The target was ferredoxin from the Terrabacteria group.

Target sequence: MSADSAQRSDRRVRVSVDRTRCAGHAVCLIHAPAIFDIDDDGYSVVLDPTPSDIAAARRAEENCPERAINLEEEL

Starting minibinder: SPPFEVVIFFLNRRGIRVREILSDEFIVELDGTEIYVRYDEDEKRFVIYYENIREVDDLEELIIVLHDIIKRIRRR

Here is the predicted structure of the unmutated complex.
């Protein structure tokens, strides 16, 4: 059993985008390019719904002016 | 100096080659077309040269403009 496994289970989050709030901007991509991209219509999409880089996900959430990003803690 | 890393990452993910000239200046190469991008330190704006000159104030707008240009070129 590795220490990496124990740390990851304590900090897992699930990421989703509320498309009813999303205004078609690239803020999420800018703060977390490994987690988010934009689709052909310019809306945010989630590439990695359970990212290891939680800090990047929180930065994207904090900087979304529409509050369209949801983070749910999971074990 | 502006963090072009995210813009270059966004382009590379789409298979688009970027030729960096300076830390604030690069060329986007797509299907025989060149799009020139620079950051104007005096005006604090990004300048995009493709058909017309476009000026935008931040990285979000820069990515949106580049995304729109890419879609137009690839629709050919």
């Amino acid at each position: 059993m590795s220490a990496d496994s124990a740390q990851r289970s304590d900090r897992r989050v699930r990421v989703s985008v509320d498309r009813t709030r999303c205004a078609g901007h690239a803020v999420c991509l800018i703060h977390a390019p490994a987690i988010f991209d934009i689709d052909d219509d310019g809306y945010s999409v989630v590439l990695d719904p359970t990212p290891s880089d939680i800090a990047a996900a929180r930065r994207a959430e904090e900087n979304c002016p529409e509050r369209a990003i949801n983070l749910e803690e999971e074990l | 100096s502006p963090p072009f890393e995210v813009v270059i990452f966004f382009l590379n993910r789409r298979g688009i080659r970027v030729r960096e000239i300076l830390s604030d200046e690069f060329i986007v190469e797509l299907d025989g077309t060149e799009i020139y991008v620079r950051y104007d330190e005096d005006e604090k704006r990004f300048v995009i040269y493709y058909e017309n000159i476009r000026e935008v104030d931040d990285l979000e707008e820069l990515i949106i403009v580049l995304h729109d240009i890419i879609k137009r070129i690839r629709r050919r």

All structures and outcomes below were computed with a structural model, so they are plausible but untested predictions.

In trial 1, Phe10→Asn + Arg14→Lys scored below the starting design, the initial parent. In the binder's first helix, Phe10 had packed against target Leu29 and Ile38; Asn gave up Ile38 and hydrogen-bonded to target Asp37. Lys14 preserved arginine's salt bridge to Asp37 and hydrogen bond to the Ile38 backbone, making lost hydrophobic packing the likelier cost.

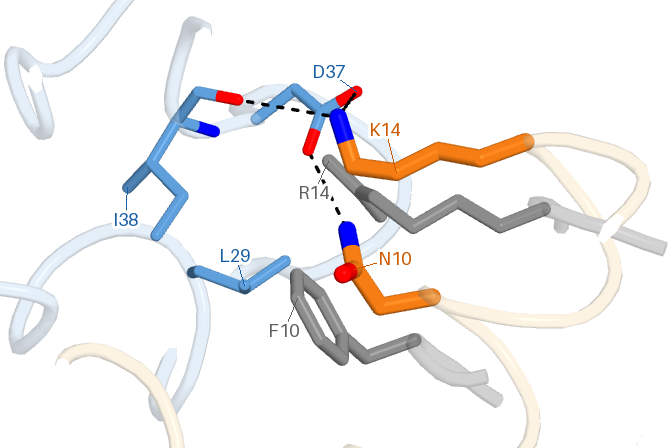
Phe10→Asn + Arg14→Lys, with old side chains gray, new ones orange, and target Leu29, Asp37 and Ile38 blue. The close-ups each come from a single predicted structure, whose polar contacts are dashed; the text counts only contacts that most of the models share.

Trial 2 introduced Arg13→Tyr + Glu60→Tyr, and predicted affinity fell sharply. Binder Arg13 had formed a salt bridge with target Asp37 and hydrogen bonds to the backbone of Pro33 and Phe36, a combination that neutral tyrosine cannot reproduce. Glu60, in the binder's second helix, had rested on target Ala26. The variant could not be placed reliably, leaving each edit's share unknown.

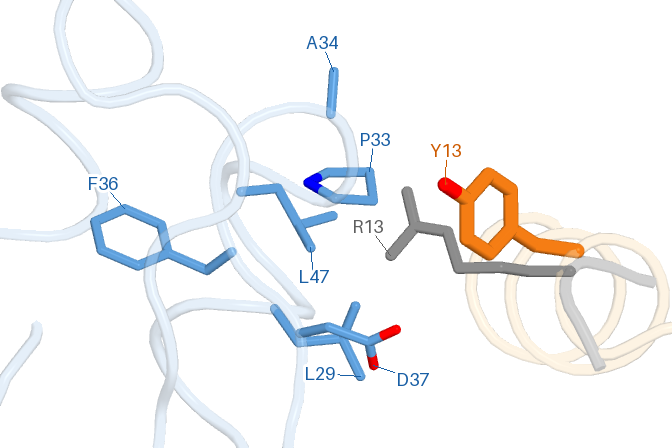
Arg13→Tyr laid onto the parent's pose, near target Pro33, Phe36 and Asp37.

With Val6→Ala + Phe10→Leu in trial 3, the modelled interaction became much weaker. The original side chains had together covered target Leu29, Ile30 and Ile38. Shrinking both probably left this hydrophobic patch poorly filled, although no dependable pose emerged.

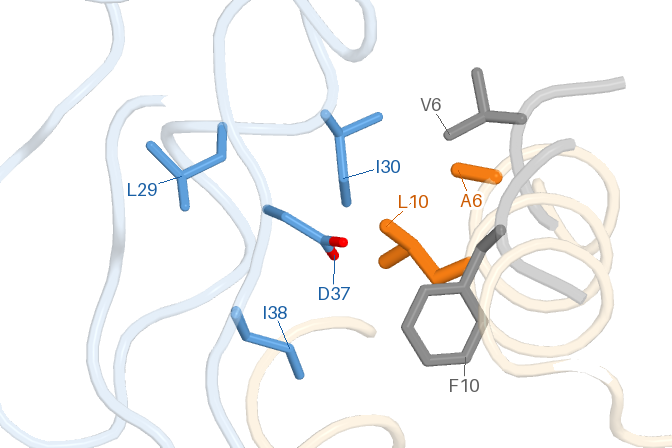
Val6→Ala + Phe10→Leu beside target Leu29, Ile30 and Ile38.

Trial 4, Phe9→Lys + His67→Glu, scored far below the parent. Phe9 had lain against target Pro33, while His67 had packed against target Ile38 and Asp40 and hydrogen-bonded to the Asp39 backbone. The new binding geometry was uncertain, but those aspartates would plausibly repel a glutamate.

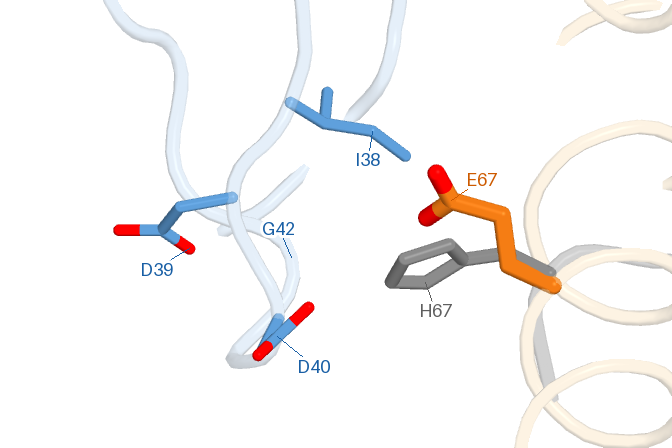
His67→Glu overlaid on the parent's pose, with target Ile38, Asp39 and Asp40.

For Arg14→Phe + Lys71→Arg in trial 5, predicted affinity was much lower. The model found no convincing arrangement. Arginine could in principle replace Lys71's hydrogen bond to the backbone of target Asp40, whereas a phenyl ring could supply neither of Arg14's polar links, making that edit the stronger suspect.

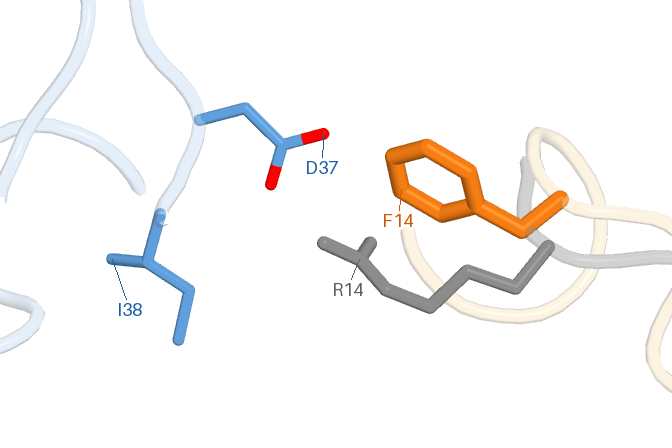
Arg14→Phe placed on the parent's pose, beside target Asp37 and Ile38.

The edits of trial 6, Glu60→Leu + Ile64→Thr, were expected to reduce affinity greatly. Glu60 had contacted target Ala26, and Ile64 had only grazed target Gly24 and Ala26. With the variant's placement unresolved, these modest contacts did not explain so large a loss.

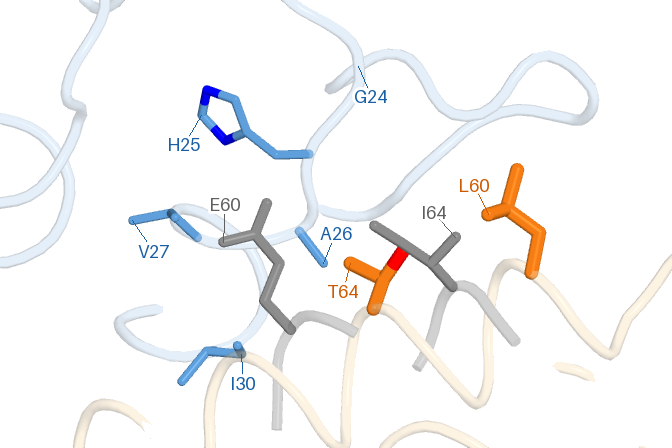
Glu60→Leu + Ile64→Thr on the parent's pose, near target Gly24, His25 and Ala26.

In trial 7, Phe9→Leu + Asn12→Tyr raised predicted affinity, and the variant became the parent. Leu9 merely brushed target Pro33, and position 12 had no lasting target contact before or after. Elsewhere, binder Val6 gained target Leu29 and binder Ile64 gained target His25, while binder Arg13 and His67 lost some contact. The benefit may have come from a subtle resettling of the helices.

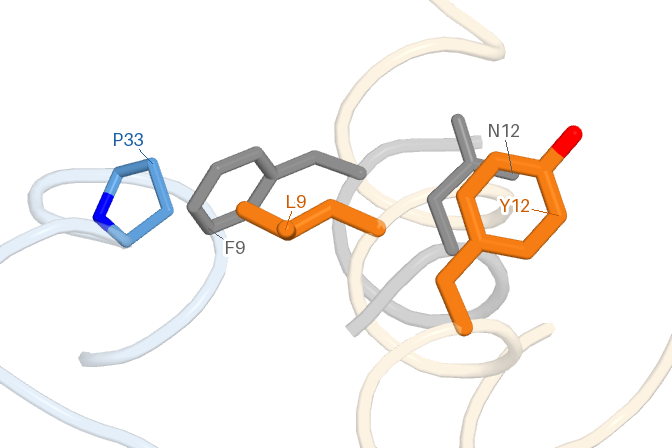
Phe9→Leu + Asn12→Tyr with target Pro33.

Trial 8 applied Leu9→Val + Phe10→Met to this parent, and the modelled interaction weakened greatly. Val9 made no stable target contact, and Met10 kept target Leu29 but lost Ile38. A flexible hydrophobic chain was apparently a poor substitute for the broad ring, though neither edit was tested alone.

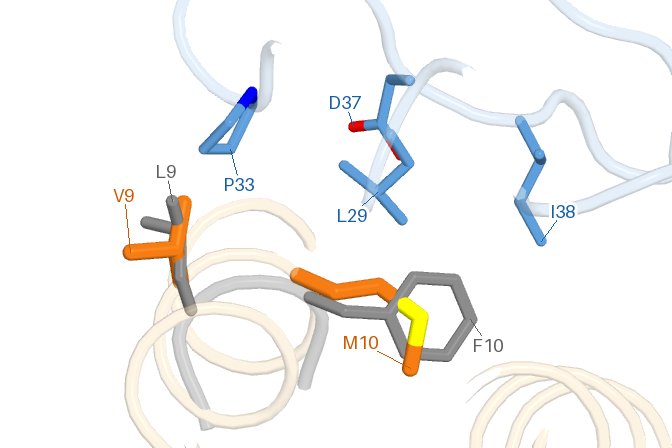
Leu9→Val + Phe10→Met near target Leu29, Pro33 and Ile38.

Phe10→Leu + Glu60→Ala, in trial 9, scored below the parent. Leu10 also failed to reach target Ile38. Glu60 had spanned target His25, Ala26 and Val27 in this parent, but alanine touched only Ala26. Both smaller side chains thus covered less of the target, a likely source of the decline.

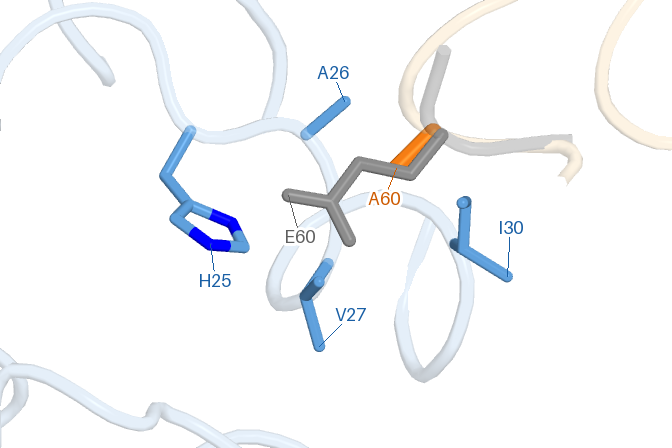
Glu60→Ala beside target His25, Ala26 and Val27.

Trial 10 paired Phe10→Leu + Ile64→Tyr, and predicted affinity fell. Where Ile64 had packed only against target His25, tyrosine packed against target Gly24, His25, Ala26 and Gly42 and hydrogen-bonded to their backbones. Leu10 again lost target Ile38. Either that loss outweighed the added contacts, or tyrosine was less favorable than its contacts suggested.

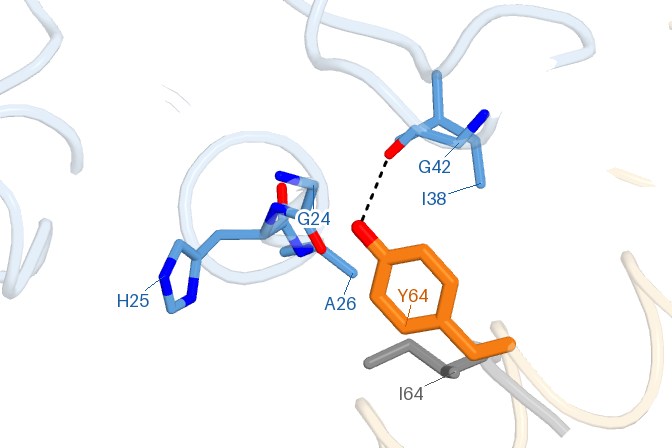
Ile64→Tyr among target Gly24, His25, Ala26 and Gly42.

With Pro3→Ile + Glu5→Asp in trial 11, the modelled interaction grew stronger, and both edits were carried forward. Neither position engaged the target steadily, before or after. Binder Leu59 gained packing against target Ile30, while binder Glu60 lost target His25. Removing proline may have altered the start of the first helix, but the contacts offered no direct explanation.

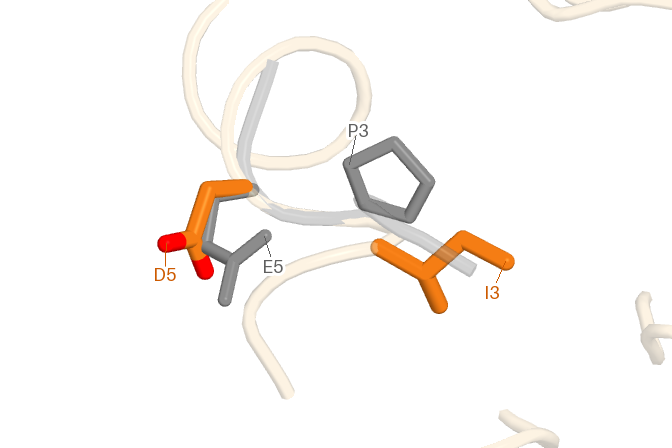
Pro3→Ile + Glu5→Asp, with no target residue close enough to draw.

Trial 12, Leu59→Ile + Glu60→Arg, gave much lower predicted affinity. Both original residues had touched target Ile30, and Glu60 also met target Ala26. Altered branching or a long cationic side chain may have fitted this nonpolar surface poorly, but there was no trustworthy pose to check.

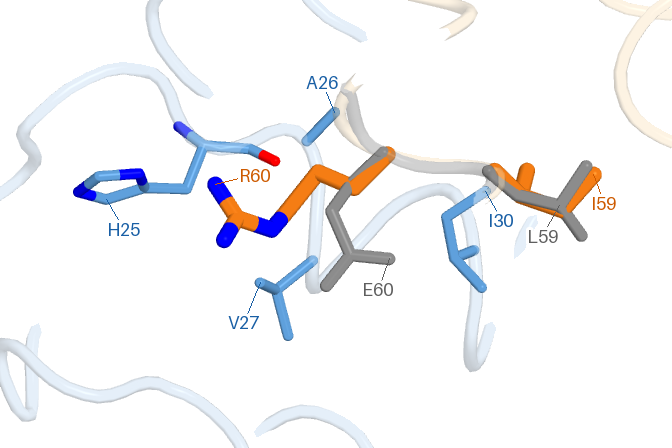
Leu59→Ile + Glu60→Arg superimposed on the parent's pose, near target Ala26 and Ile30.

In trial 13, Arg13→Lys + His67→Arg scored far below the parent. Arg13 had linked target Pro33 and Asp37, and His67 had fitted against target Ile38 and Asp40. The variant had no well-defined placement, suggesting that positive charge alone was insufficient at this acidic stretch and that shape mattered too.

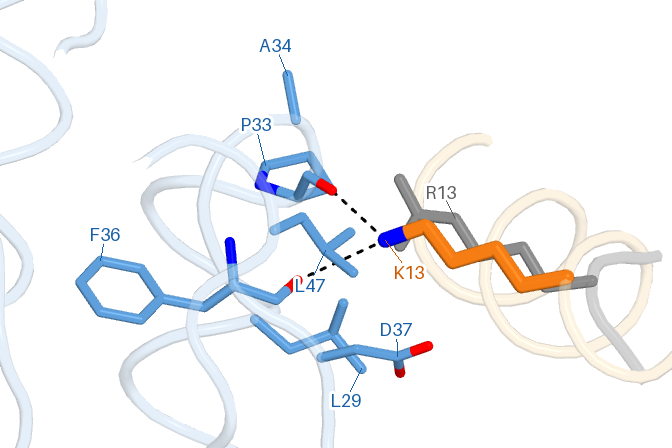
Arg13→Lys near target Pro33, Phe36 and Asp37.

After Glu60→Leu + His67→Lys in trial 14, predicted affinity dropped steeply. Glu60's packing against target Ala26 and Ile30 and His67's against target Ile38 and Asp40 were both at stake. The predicted complex was too uncertain to show what survived, and either edit could have been responsible.

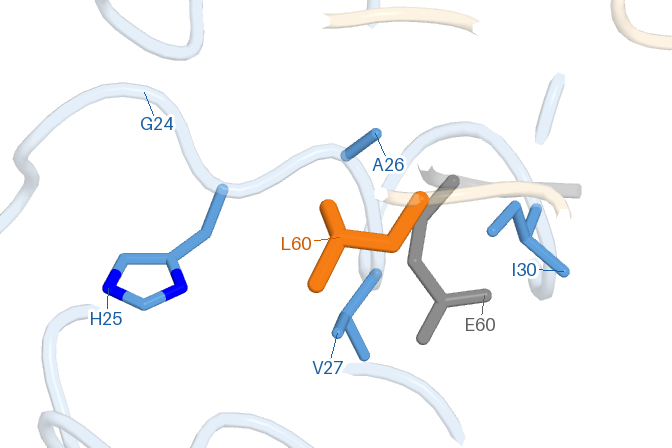
Glu60→Leu beside target Ala26, Val27 and Ile30.

Trial 15 tested Leu59→Asp + Lys71→Glu, which made the modelled interaction far weaker. No reliable pose resulted, but chemistry suggested two penalties. Asp59 put a charge where leucine had met target Ile30, and Glu71 replaced a hydrogen-bond donor to the backbone of target Asp40 with a potentially repulsive carboxylate.

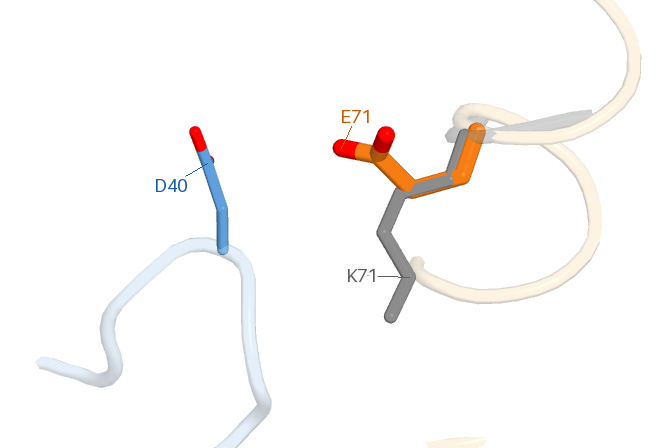
Lys71→Glu laid onto the parent's pose, beside target Asp40.

In trial 16, Ile27→Leu + Thr33→Glu left predicted affinity essentially unchanged, and the parent was retained. These positions lay in the binder's second and third strands and made no persistent target contact in either design, consistent with the neutral result.

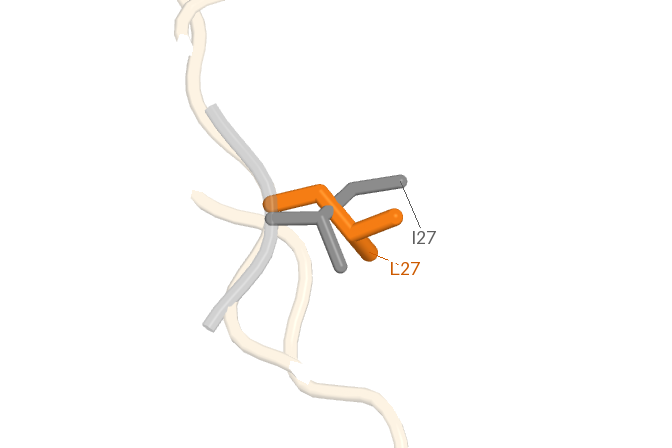
Ile27→Leu, with no target residue within drawing range.

Trial 17, Glu60→Pro + Ile64→Met, was expected to enhance affinity and supplied the new parent. Pro60 kept target Ala26 and Ile30 and added Val27. Met64 extended the packing from target His25 to Gly24, Ala26 and Gly42, and binder His67 regained its hydrogen bond to the backbone of target Asp39. A compact nonpolar ring plausibly suited the hydrophobic patch while flexible methionine followed the adjoining loop, though their contributions were not separated.

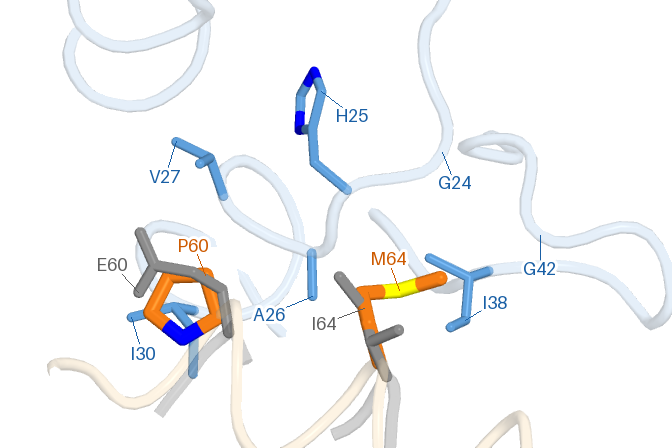
Glu60→Pro + Ile64→Met with target Gly24, His25, Ala26, Val27, Ile30 and Gly42.

Met64→Tyr + His67→Lys, in trial 18, scored far below this parent. Tyr64 added packing against target Ile38 and hydrogen bonds to the backbone of Gly24 and Gly42. Lys67 still bonded to the backbone of target Asp40 and touched Gly42, but lost histidine's packing against Ile38 and Asp40 and its bond to Asp39. Binder Phe10 and Lys71 also lost their respective contacts with Ile38 and Asp40. The local gains apparently could not offset this wider disruption.

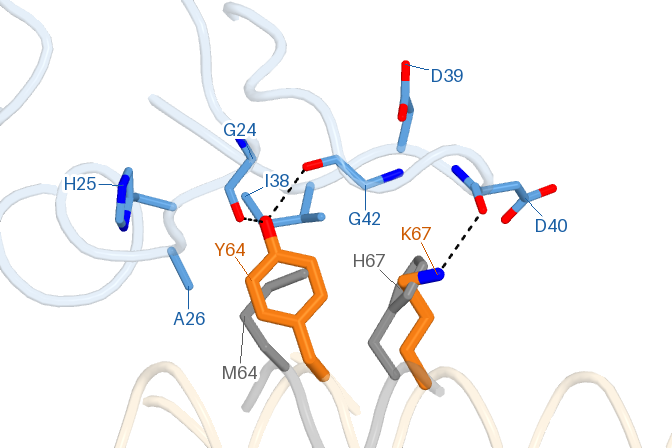
Met64→Tyr + His67→Lys near target Gly24, Ile38, Asp39, Asp40 and Gly42.

In trial 19, Phe10→Tyr + Pro60→Glu lowered predicted affinity. Tyr10 retained target Leu29 and Ile38, but Glu60 lacked proline's contact with target Ile30, and binder His67 lost its bond to target Asp39. Poorer packing at position 60 was a reasonable explanation, although a penalty from the tyrosine hydroxyl could not be excluded.

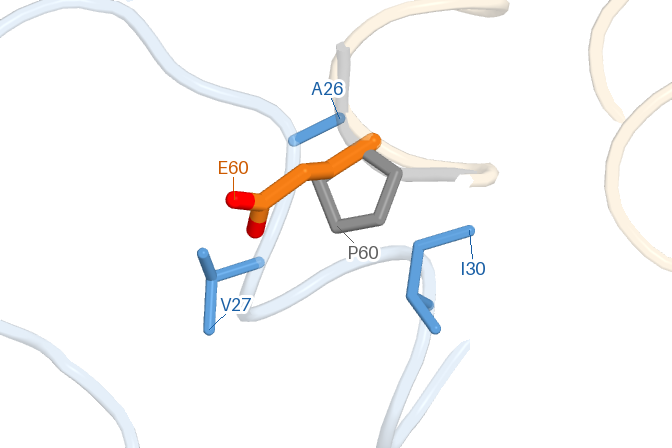
Pro60→Glu beside target Ala26, Val27 and Ile30.

The best design came from trial 17 and carried Pro3→Ile + Glu5→Asp + Phe9→Leu + Asn12→Tyr + Glu60→Pro + Ile64→Met. It scored far above the starting design, and its interface was predicted with confidence.

Final sequence: SPIFDVVILFLYRRGIRVREILSDEFIVELDGTEIYVRYDEDEKRFVIYYENIREVDDLPELIMVLHDIIKRIRRR

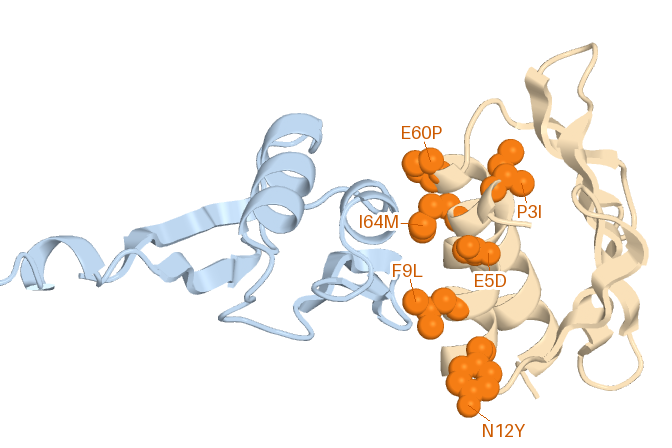
The final complex, with the target pale blue, the binder pale orange and side chains that differ from the start as orange spheres.

The predictions favored a binder that covered the target's hydrophobic patch and made well-placed polar bonds to its acidic stretch. On the binder, nonpolar Val6, Leu59, Pro60 and Ile63 surrounded target Ile30, Phe10 bridged target Leu29 and Ile38, and Met64 lay along the target loop from Gly24 to Ala26. Only aromatic residues at position 10 were seen to reach Ile38. Binder Arg13 and Arg14 combined salt bridges to target Asp37 with backbone hydrogen bonds, while binder His67 and Lys71 held the target backbone around Asp40.

The predictions disfavored variants with a nonaromatic residue at binder position 10, replacements for either arginine or for His67, or acidic residues facing the target's aspartates, although every such change came paired with another edit. They rewarded broader nonpolar packing when these anchors stayed intact, but not extra hydrogen bonds gained while an anchor was lost.